The target was the polymerase beta nucleotidyltransferase domain-containing protein of Metabacillus indicus.

Target sequence (unprefixed residues): MVEHFWITCLQKEIKKNNKLLFLIENEQMRIFLFGSAKNNKSPNDLDLLLTYNNEVISLEEISKIKKELKTYFYSLDLGITIDLLFLSYIEERQISFVRKECALKIY

Starting antibody Fv (heavy chain H:, light chain L:, each numbered sequentially): VH: EVQLVESGGGLVQPGGSLRLSCVASGFTSSDNVDNWVRQAPGKGLEWLSYIASLSGVTYYADSVKGRFTISRDNAKNSMYLQMNSLRAEDTAVYYCVRNMILEKGYDPIFALDSWGQGTLVTVSS VL: DIVMTQSPLSLPVTPGEPASISCRSSQSLLYNGKNYLDWYLQKPGQSPQLLIYLASNRASGVPDRFSGSGSGTDFTLKISRVEAEDVGVYYCMQYADDYTFGQGTRLEIK

Computed backbone of the complex, before any changes:
């Protein structure tokens, strides 16, 4: 399943992050894959969307999570760039980003 | 409550440029989505663009894509519409509109409830 | 792209009589149990104001003579007894996919 390789890899790496997994399991965060990688076996980039509850997770916390994830994915040296986009639930619903980008929920 | 005030409208020649501003006062939210909507004289409403305040994500109607650019300065609680390559059919009153959040959480509910007074743009030789 | 079609486009009404405005979308506006359809009134010389959200909920301060109904692709705004202050142009707007307004219905007292 070559086209599912990156999804499985990302899910595995996300499961290693206890804080992130806790937020996902408590419905305070969701993670999606969008852009060309969801349809392409050999993408140049992986575009990840993380949606979150801004009533629970502060902007300072989001900034910290973004920095930690960028550093972590870079350290893995996967041979692909991982781009992160963060949208609050309120933002995402108002602009319908998941639907418009046909984003694939991976968590 | 929020108050929205547009400015920057005026008379411009075809092919020209204008920059509209929208300043919000009163209630401030970090996750606002703000819109530009226009109304040509004697015509209906046309949505043009929105911008998400936190992420900076933007979307445009096909009628203005490539010619108009929406932007936001969160420190000034201000939104802008840079209009280039203006045409006669861009003549309209331009409204800034902020979404009102009615319910928060996992599946938020919102409406386009906060409208400015509008600013007139006339594109004419 | 979702096309919104209103009827009638012009609606002369005698004060005290009911009025009904139809709005039809080219695609279903029902998503996750909600109909993403709002109604607006633009009174003469004013900015649009929200009347009804999610097809049937009255916005704050809107008199109970206004009601919205419908689901999927067919929606109706009703005014049980038209008053002089109700004059203006009524718009439906879908927001299931970006934002699209209907053409407007001009309500006038005859």
């Amino acid at each position: 399943m070559v086209e599912h390789f990156w999804i499985t890899c990302l899910q595995k790496e996300i499961k290693k992050n206890n804080k992130l997994l806790f937020l996902i399991e408590n419905e305070q965060m969701r993670i999606f894959l969008f852009g060309s990688a969801k349809n392409n076996k050999s993408p140049n980039d992986l575009d990840l969307l993380l949606t979150y509850n801004n009533e629970v997770i502060s902007l300072e916390e989001i900034s910290k999570i973004k920095k930690e994830l960028k550093t972590y994915f870079y350290s893995l040296d996967l041979g692909i760039t991982i781009d992160l986009l963060f949208l609050s639930y309120i933002e995402e619903r108002q602009i319908s980003f998941v639907r418009k980008e046909c984003a694939l929920k991976i968590y | 409550e929020v108050q929205l005030v547009e400015s920057g409208g005026g008379l411009v020649q075809p092919g020209g440029s204008l920059r509209l501003s929208c300043v919000a006062s009163g209630f401030t939210s970090s996750d606002n989505v703000d819109n530009w909507v226009r109304q040509a004289p004697g015509k209906g409403l046309e949505w043009l663009s929105y911008i998400a305040s936190l992420s900076g994500v933007t979307y445009y109607a096909d009628s203005v894509k490539g010619r108009f650019t929406i932007s936001r300065d969160n420190a000034k609680n201000s939104m802008y519409l840079q209009m280039n390559s203006l045409r006669a059919e861009d003549t309209a009153v331009y409204y800034c509109v902020r979404n009102m959040i009615l319910e928060k959480g996992y599946d938020p509910i919102f409406a386009l409830d906060s409208w400015g007074q509008g600013t007139l743009v006339t594109v004419s030789s | 792209d979702i096309v919104m079609t209103q009827s009638p486009l012009s609606l002369p009404v005698t004060p005290g009589e009911p009025a009904s405005i139809s709005c039809r979308s080219s695609q279903s506006l029902l998503y996750n149990g909600k109909n993403y359809l709002d109604w607006y009134l633009q009174k003469p010389g004013q900015s649009p104001q929200l009347l009804i959200y999610l097809a049937s909920n009255r916005a704050s301060g809107v008199p109970d003579r206004f009601s919205g109904s419908g689901s999927g692709t067919d929606f109706t705004l009703k005014i049980s007894r038209v008053e002089a202050e109700d004059v203006g142009v009524y718009y439906c707007m879908q927001y299931a996919d970006d934002y699209t307004f209907g053409q407007g219905t001009r309500l006038e007292i005859k």

All structures and outcomes here were computer predictions, not laboratory measurements.

The first trial combined H:p.Val33Leu, H:p.Gly105Phe and H:p.Phe110Leu. In the starting design, the initial parent, H:Val33 lay against Gln94 and Ile95, H:Gly105 grazed Tyr89, and H:Phe110 covered Arg93 and Gln94. The modelled interface deteriorated sharply. No reliable arrangement emerged; crowding or loss of the ring near Gln94 may have contributed.

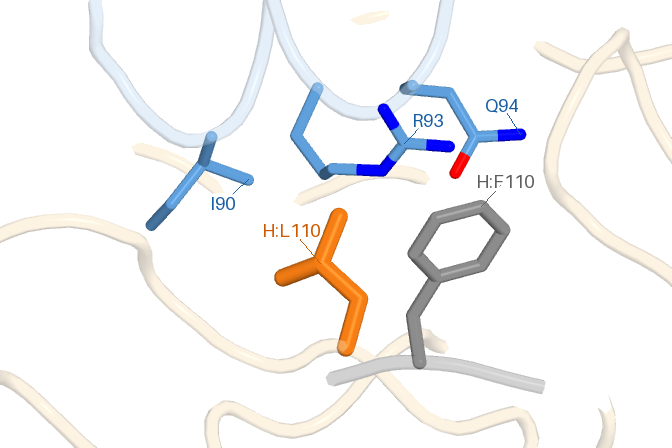
H:p.Phe110Leu beside Ile90, Arg93 and Gln94, with the old side chain gray, the new orange and the target's residues blue. Here and below, any dashes link polar atoms that lie close in one sampled model; the discussion ignores those that don't recur across predictions.

Next came H:p.Ser53Gly, H:p.Val57Gly, H:p.Tyr106Phe and L:p.Tyr36Met. The original residues respectively brushed Glu91, contacted Leu85, Ile95 and Phe97, rested on Tyr89, and hydrogen-bonded to Arg93. Predicted binding was weaker. The placement became uncertain, perhaps because the glycines loosened CDR-H2 or methionine could not replace tyrosine's hydrogen bond.

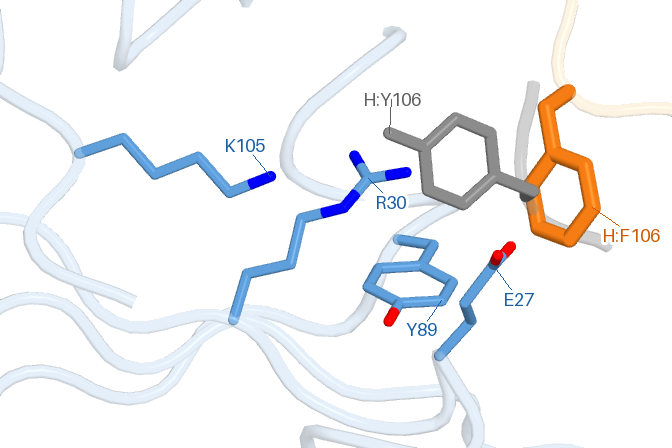
H:p.Tyr106Phe on the parent's pose, near Arg30 and Tyr89.

Trial 3 introduced H:p.Val33Gln against Gln94 and Ile95, with L:p.Tyr31Ser and L:p.Asp97Pro at marginal contacts with Arg93 and with Arg99 and Lys100, respectively. The set was predicted to be highly deleterious. No dependable complex appeared, and glutamine, like leucine, may have been too long for valine's place.

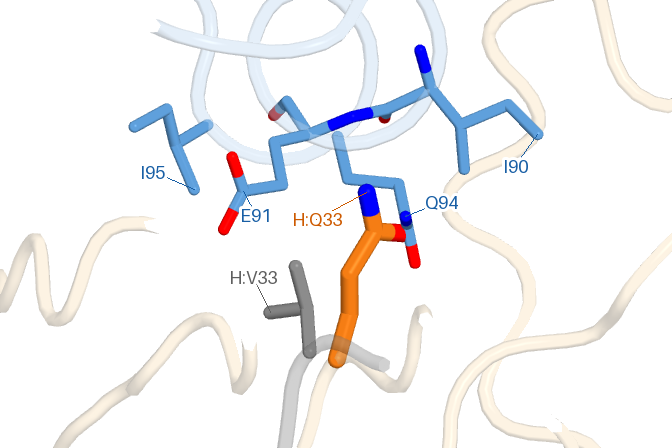
H:p.Val33Gln on the parent's pose, near Gln94 and Ile95.

In trial 4, H:p.Ile101Leu, H:p.Tyr106Ala and L:p.Asp98Ser replaced residues that touched Ile90, touched Tyr89 and formed a salt bridge with Lys100, respectively. The modelled interface improved greatly, and this became the parent. Of the new residues, only serine kept even faint contact, with Lys100. Elsewhere, H:Asp31 gained a hydrogen bond to Asn54, H:Val57 moved from Ile95 to Leu87, and L:Tyr36 met Arg99, while H:Tyr50 lost its hydrogen bonds to Ile95 and Lys100. Smaller side chains may have let the antibody reseat itself.

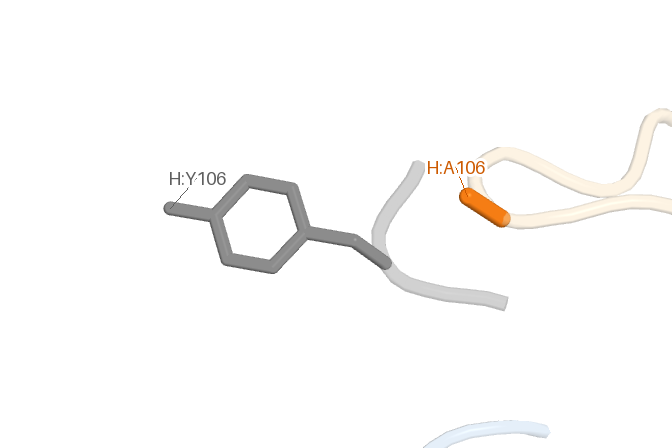
H:p.Tyr106Ala, with the earlier binder laid onto the new pose and no target residue close enough to draw.

Trial 5 made H:p.Val57Tyr against Leu87, H:p.Phe110Ile against Ile90 and Gln94, and L:p.Tyr36Gln and L:p.Ala96Pro, both contacting Arg99. The modelled interaction got weaker. Tyrosine reached Leu85, Ile95 and Phe97, isoleucine met Arg93 and Gln94, and glutamine hydrogen-bonded to Arg99. However, backbone hydrogen bonds from L:Tyr95 and L:Ala96 to Arg99 and from H:Val33 to Gln94 disappeared, possibly outweighing the gains.

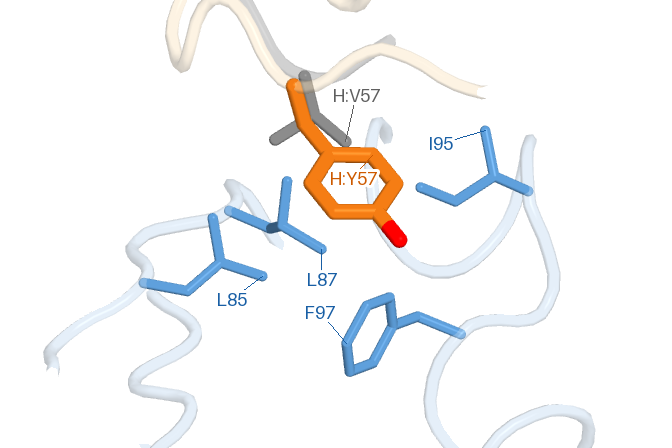
H:p.Val57Tyr among Leu85, Leu87, Ile95 and Phe97.

Trial 6 applied H:p.Asp107Ile to Arg93's salt-bridge partner, and L:p.Tyr31Ser and L:p.Tyr36Arg to rings lying against Arg99. Predicted binding was much weaker. The complex could not be modelled reliably. Removing an acid and adding a base probably suited this arginine-bearing surface poorly.

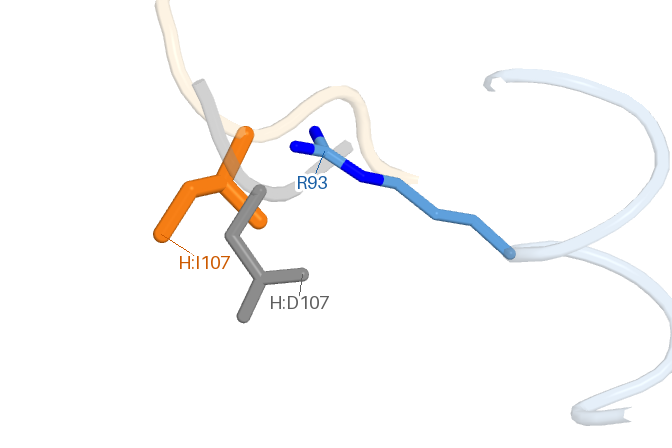
H:p.Asp107Ile beside Arg93.

In trial 7, H:p.Ser53Gly and H:p.Ser55Tyr altered residues whose backbones hydrogen-bonded to Glu91, while L:p.Tyr36Lys and L:p.Tyr95Pro altered contacts with Arg99. Together they were predicted to be very harmful. Tyrosine reached Ser63 and Lys66, but the backbone bonds from H:Ser53, H:Leu54 and H:Ser55 to Glu91 were gone. Proline made no lasting contact, and lysine, although bonded to Ser96, brought positive charge near Arg99. Both the lost bonds and repulsion were plausible causes.

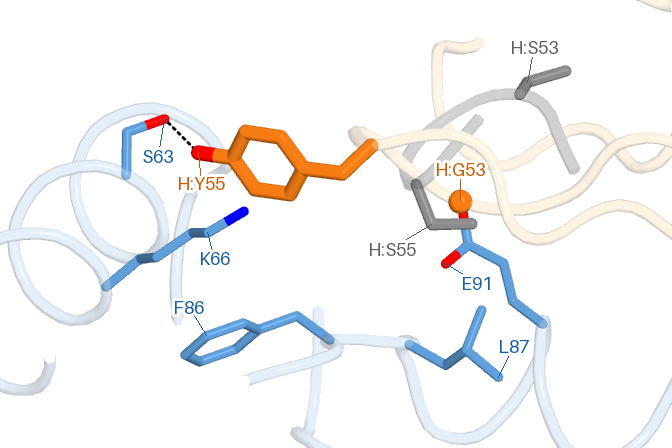
H:p.Ser55Tyr and H:p.Ser53Gly near Ser63, Lys66 and Glu91.

Trial 8 placed H:p.Ala52Asn and H:p.Ser55Asn at contacts with Glu91, H:p.Asn99Leu just within reach of Gln94, and H:p.Phe110Gln against Ile90 and Gln94. The modelled interface deteriorated severely. Its geometry was unresolved, but the asparagines may have crowded Glu91, and glutamine offered less nonpolar surface than phenylalanine.

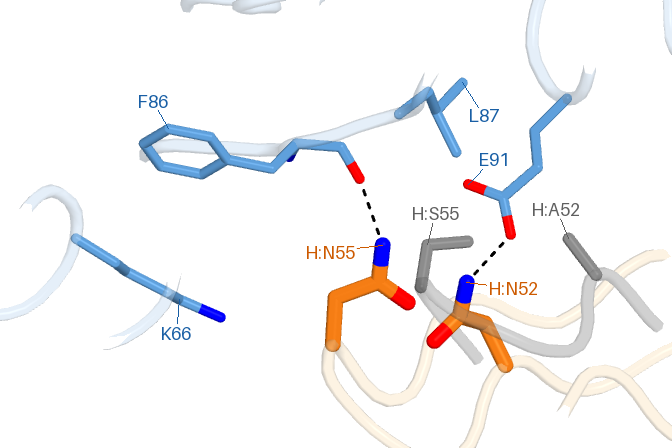
H:p.Ser55Asn and H:p.Ala52Asn near Leu87 and Glu91.

Trial 9 joined H:p.Ser53Gln and H:p.Leu54Ile, at backbone bonds to Glu91, with H:p.Asp107Tyr, at the Arg93 salt bridge. H:Leu54 also touched Asn54 and Leu59. The modelled interaction got far weaker. No trustworthy structure resulted; tyrosine lacked aspartate's charge, and the other mutations may have distorted CDR-H2.

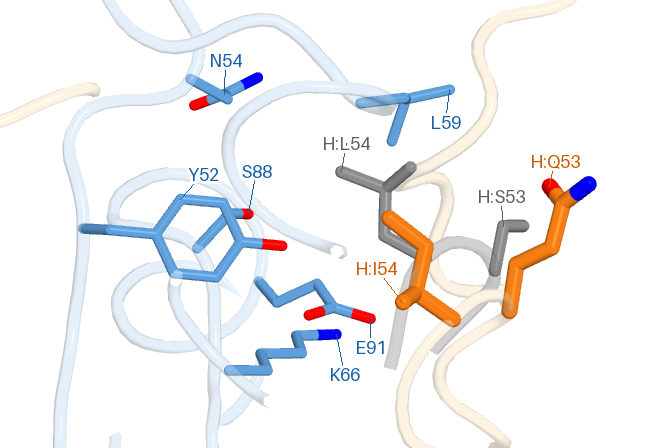
H:p.Leu54Ile and H:p.Ser53Gln near Asn54, Leu59 and Glu91.

H:p.Leu54Arg, H:p.Asn99His and L:p.Tyr95Asn followed. The leucine sat against Asn54, Leu59 and Glu91, the asparagine skimmed Gln94, and the tyrosine's backbone bonded to Arg99. This trial was predicted to be strongly deleterious. The antibody found no clear placement. Despite Glu91's negative charge, arginine may have fitted leucine's space badly.

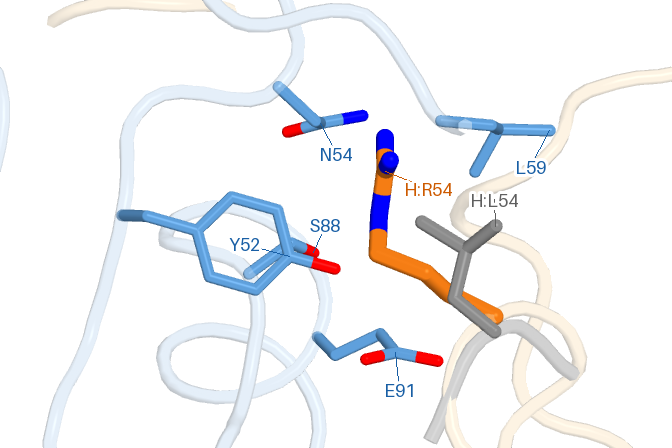
H:p.Leu54Arg on the parent's pose, near Asn54, Leu59 and Glu91.

Trial 11 comprised H:p.Ser55Gln, H:p.Asp107Gly and L:p.Ala96Leu, at residues bonded to Glu91, Arg93 and Arg99, respectively. Predicted binding was far weaker. The antibody docked differently, with glutamine on Leu85, glycine grazing Asn54 and Leu59, and leucine on Arg93. The original polar contacts had probably helped fix its orientation.

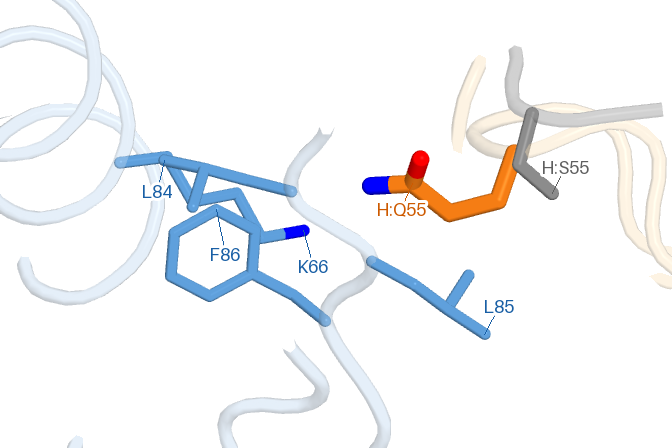
H:p.Ser55Gln near Leu85 and Phe86, with the earlier binder laid onto the new pose.

Trial 12 put rings at consecutive residues contacting Glu91, through H:p.Ala52Tyr, H:p.Ser53His and H:p.Leu54Tyr. The modelled interface deteriorated markedly. No convincing complex formed, possibly because the added bulk kept the loop's backbone from the glutamate.

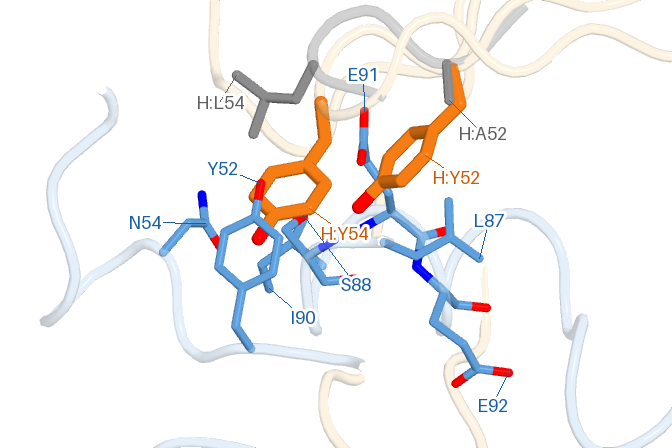
H:p.Leu54Tyr and H:p.Ala52Tyr on the parent's pose, near Asn54, Leu87 and Glu91.

In trial 13, H:p.Leu112Met, H:p.Asp113Ala, L:p.Asn57Lys and L:p.Asp97Gly changed residues that had no persistent target contact. The modelled interaction got stronger, and all were carried into the new parent. Only L:Gly97 engaged the target, through a backbone hydrogen bond to Lys100, while L:Tyr95 lost its bond to Arg99. Glycine's flexibility may have let CDR-L3 adjust, though its contribution was not isolated.

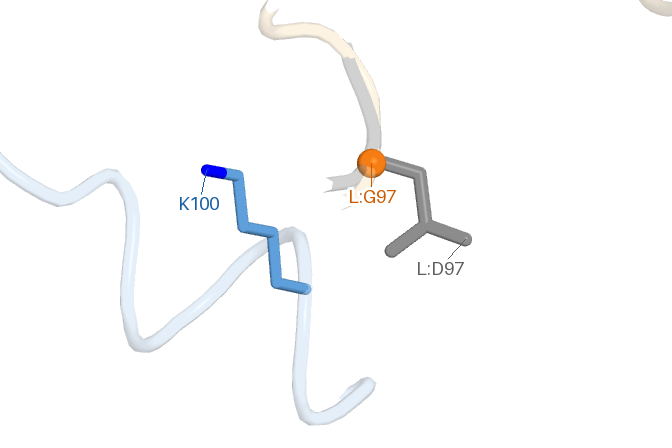
L:p.Asp97Gly beside Lys100.

Trial 14 combined H:p.Asp31Leu, H:p.Val33Arg, H:p.Tyr50His and H:p.Leu54Phe. The aspartate hydrogen-bonded to Asn54, the valine touched Gln94 and Ile95, the tyrosine touched Ile95, and the leucine touched Asn54 and Glu91. The combination was predicted to be very harmful. New contacts could not be assigned, but arginine and phenylalanine may have overfilled close-fitting sites.

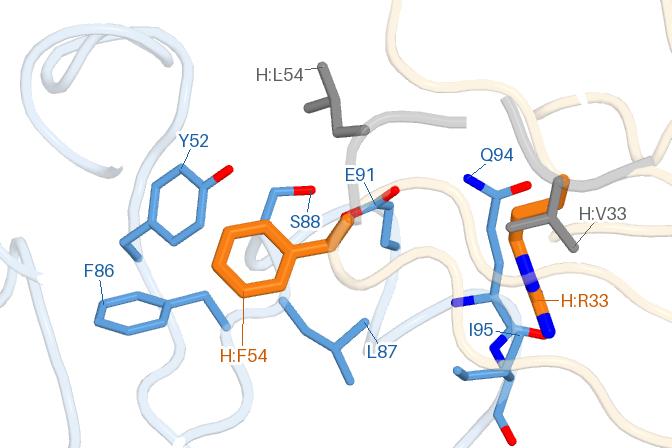
H:p.Leu54Phe and H:p.Val33Arg on the parent's pose, near Glu91, Gln94 and Ile95.

Trial 15 made H:p.Asp31Gly at contacts with Asn54, Ile90 and Gln94, and H:p.Lys104Pro at a residue without stable contacts. L:p.Tyr31His and L:p.Tyr95Thr replaced tyrosines that leaned on Arg99 and brushed it, respectively. Predicted binding was substantially weaker. Proline reached Glu55 and histidine stayed on Arg99, but glycine retained only the backbone bond to Gln94. The salt bridge from H:Asp107 to Arg93 also vanished, so lost polar contacts were a likely cause.

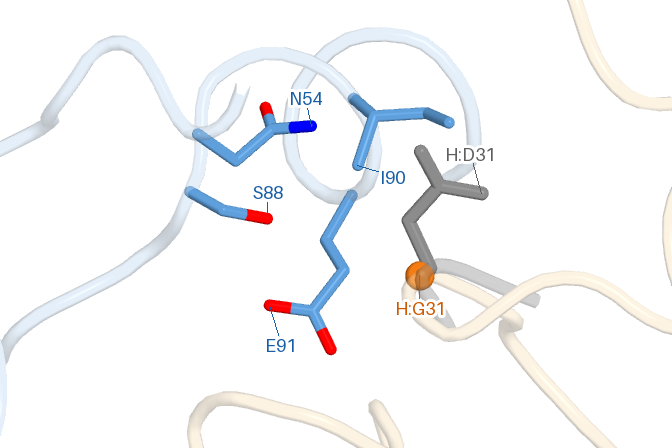
H:p.Asp31Gly near Asn54, Ile90 and Glu91.

Trial 16 introduced H:p.Tyr50Val against Ile95, H:p.Ser53Asp at a backbone bond to Glu91, L:p.Tyr31Ala against Arg99, and L:p.Tyr99Phe at faint contacts with Gln94, Ile95 and Lys100. The modelled interaction got much weaker. Phenylalanine's contacts were unchanged, but valine, aspartate and alanine scarcely reached their partners, and H:Val33 lost its bond to Gln94. The smaller side chains probably left gaps, and Glu91 may have repelled the aspartate.

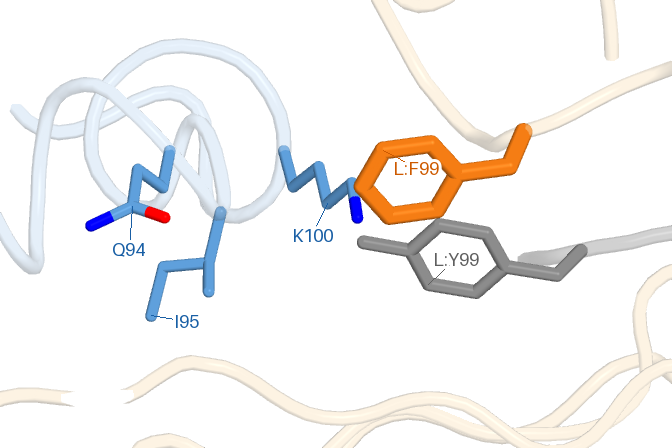
L:p.Tyr99Phe near Gln94, Ile95 and Lys100.

Trial 17 made the conservative mutations H:p.Asp31Asn, H:p.Ala52Ser, H:p.Val57Thr and H:p.Ala106Gly. The original residues contacted Asn54, Glu91, Leu87 and, through a backbone hydrogen bond, Arg93, respectively. The modelled interface deteriorated greatly. No reliable structure was available to explain why, although changes in charge, polarity and flexibility may have added up.

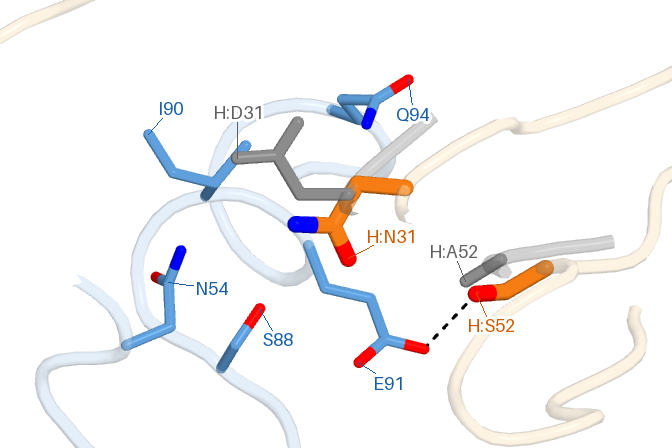
H:p.Asp31Asn and H:p.Ala52Ser near Asn54, Glu91 and Gln94.

The best design came from trial 13, with predicted binding far stronger than at the start. It carried H:p.Ile101Leu, H:p.Tyr106Ala, H:p.Leu112Met, H:p.Asp113Ala, L:p.Asn57Lys, L:p.Asp97Gly and L:p.Asp98Ser.

Final sequence: VH: EVQLVESGGGLVQPGGSLRLSCVASGFTSSDNVDNWVRQAPGKGLEWLSYIASLSGVTYYADSVKGRFTISRDNAKNSMYLQMNSLRAEDTAVYYCVRNMLLEKGADPIFAMASWGQGTLVTVSS VL: DIVMTQSPLSLPVTPGEPASISCRSSQSLLYNGKNYLDWYLQKPGQSPQLLIYLASKRASGVPDRFSGSGSGTDFTLKISRVEAEDVGVYYCMQYAGSYTFGQGTRLEIK

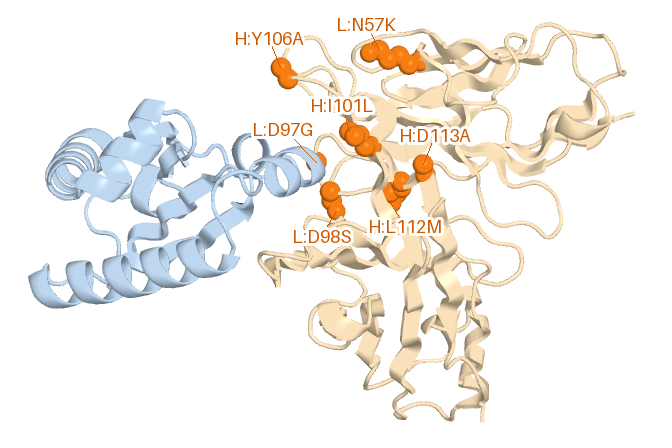
The final complex, with the target pale blue, the binder pale orange and side chains that differ from the start as orange spheres.

Because mutations always came in groups, individual preferences remained inferences. The predictions favored a binder that read the target's helical residues from Ile90 to Lys100 largely through backbone hydrogen bonds. Around Glu91, they favored small H:Ala52, H:Ser53 and H:Ser55, with leucine's particular shape at H:Leu54 and nonpolar H:Val57 against Leu87. Ile90, Gln94 and Ile95 were best met by compact H:Val33 and aromatic H:Tyr50 and H:Phe110, with H:Asp31 bonding to Asn54. Arg93 called for the negative charge of H:Asp107, flanked by H:Ala106 and H:Pro108. Arg99 suited the rings of L:Tyr31 and L:Tyr36, while small L:Ala96 and L:Gly97 offered their backbones to Arg99 and Lys100.

The predictions disfavored added bulk near Glu91 or at H:Val33, positive charge beside Arg99, and loss of the acid facing Arg93. Both predicted gains instead came from changes in and around CDR-H3 and CDR-L3 that left these core residues intact.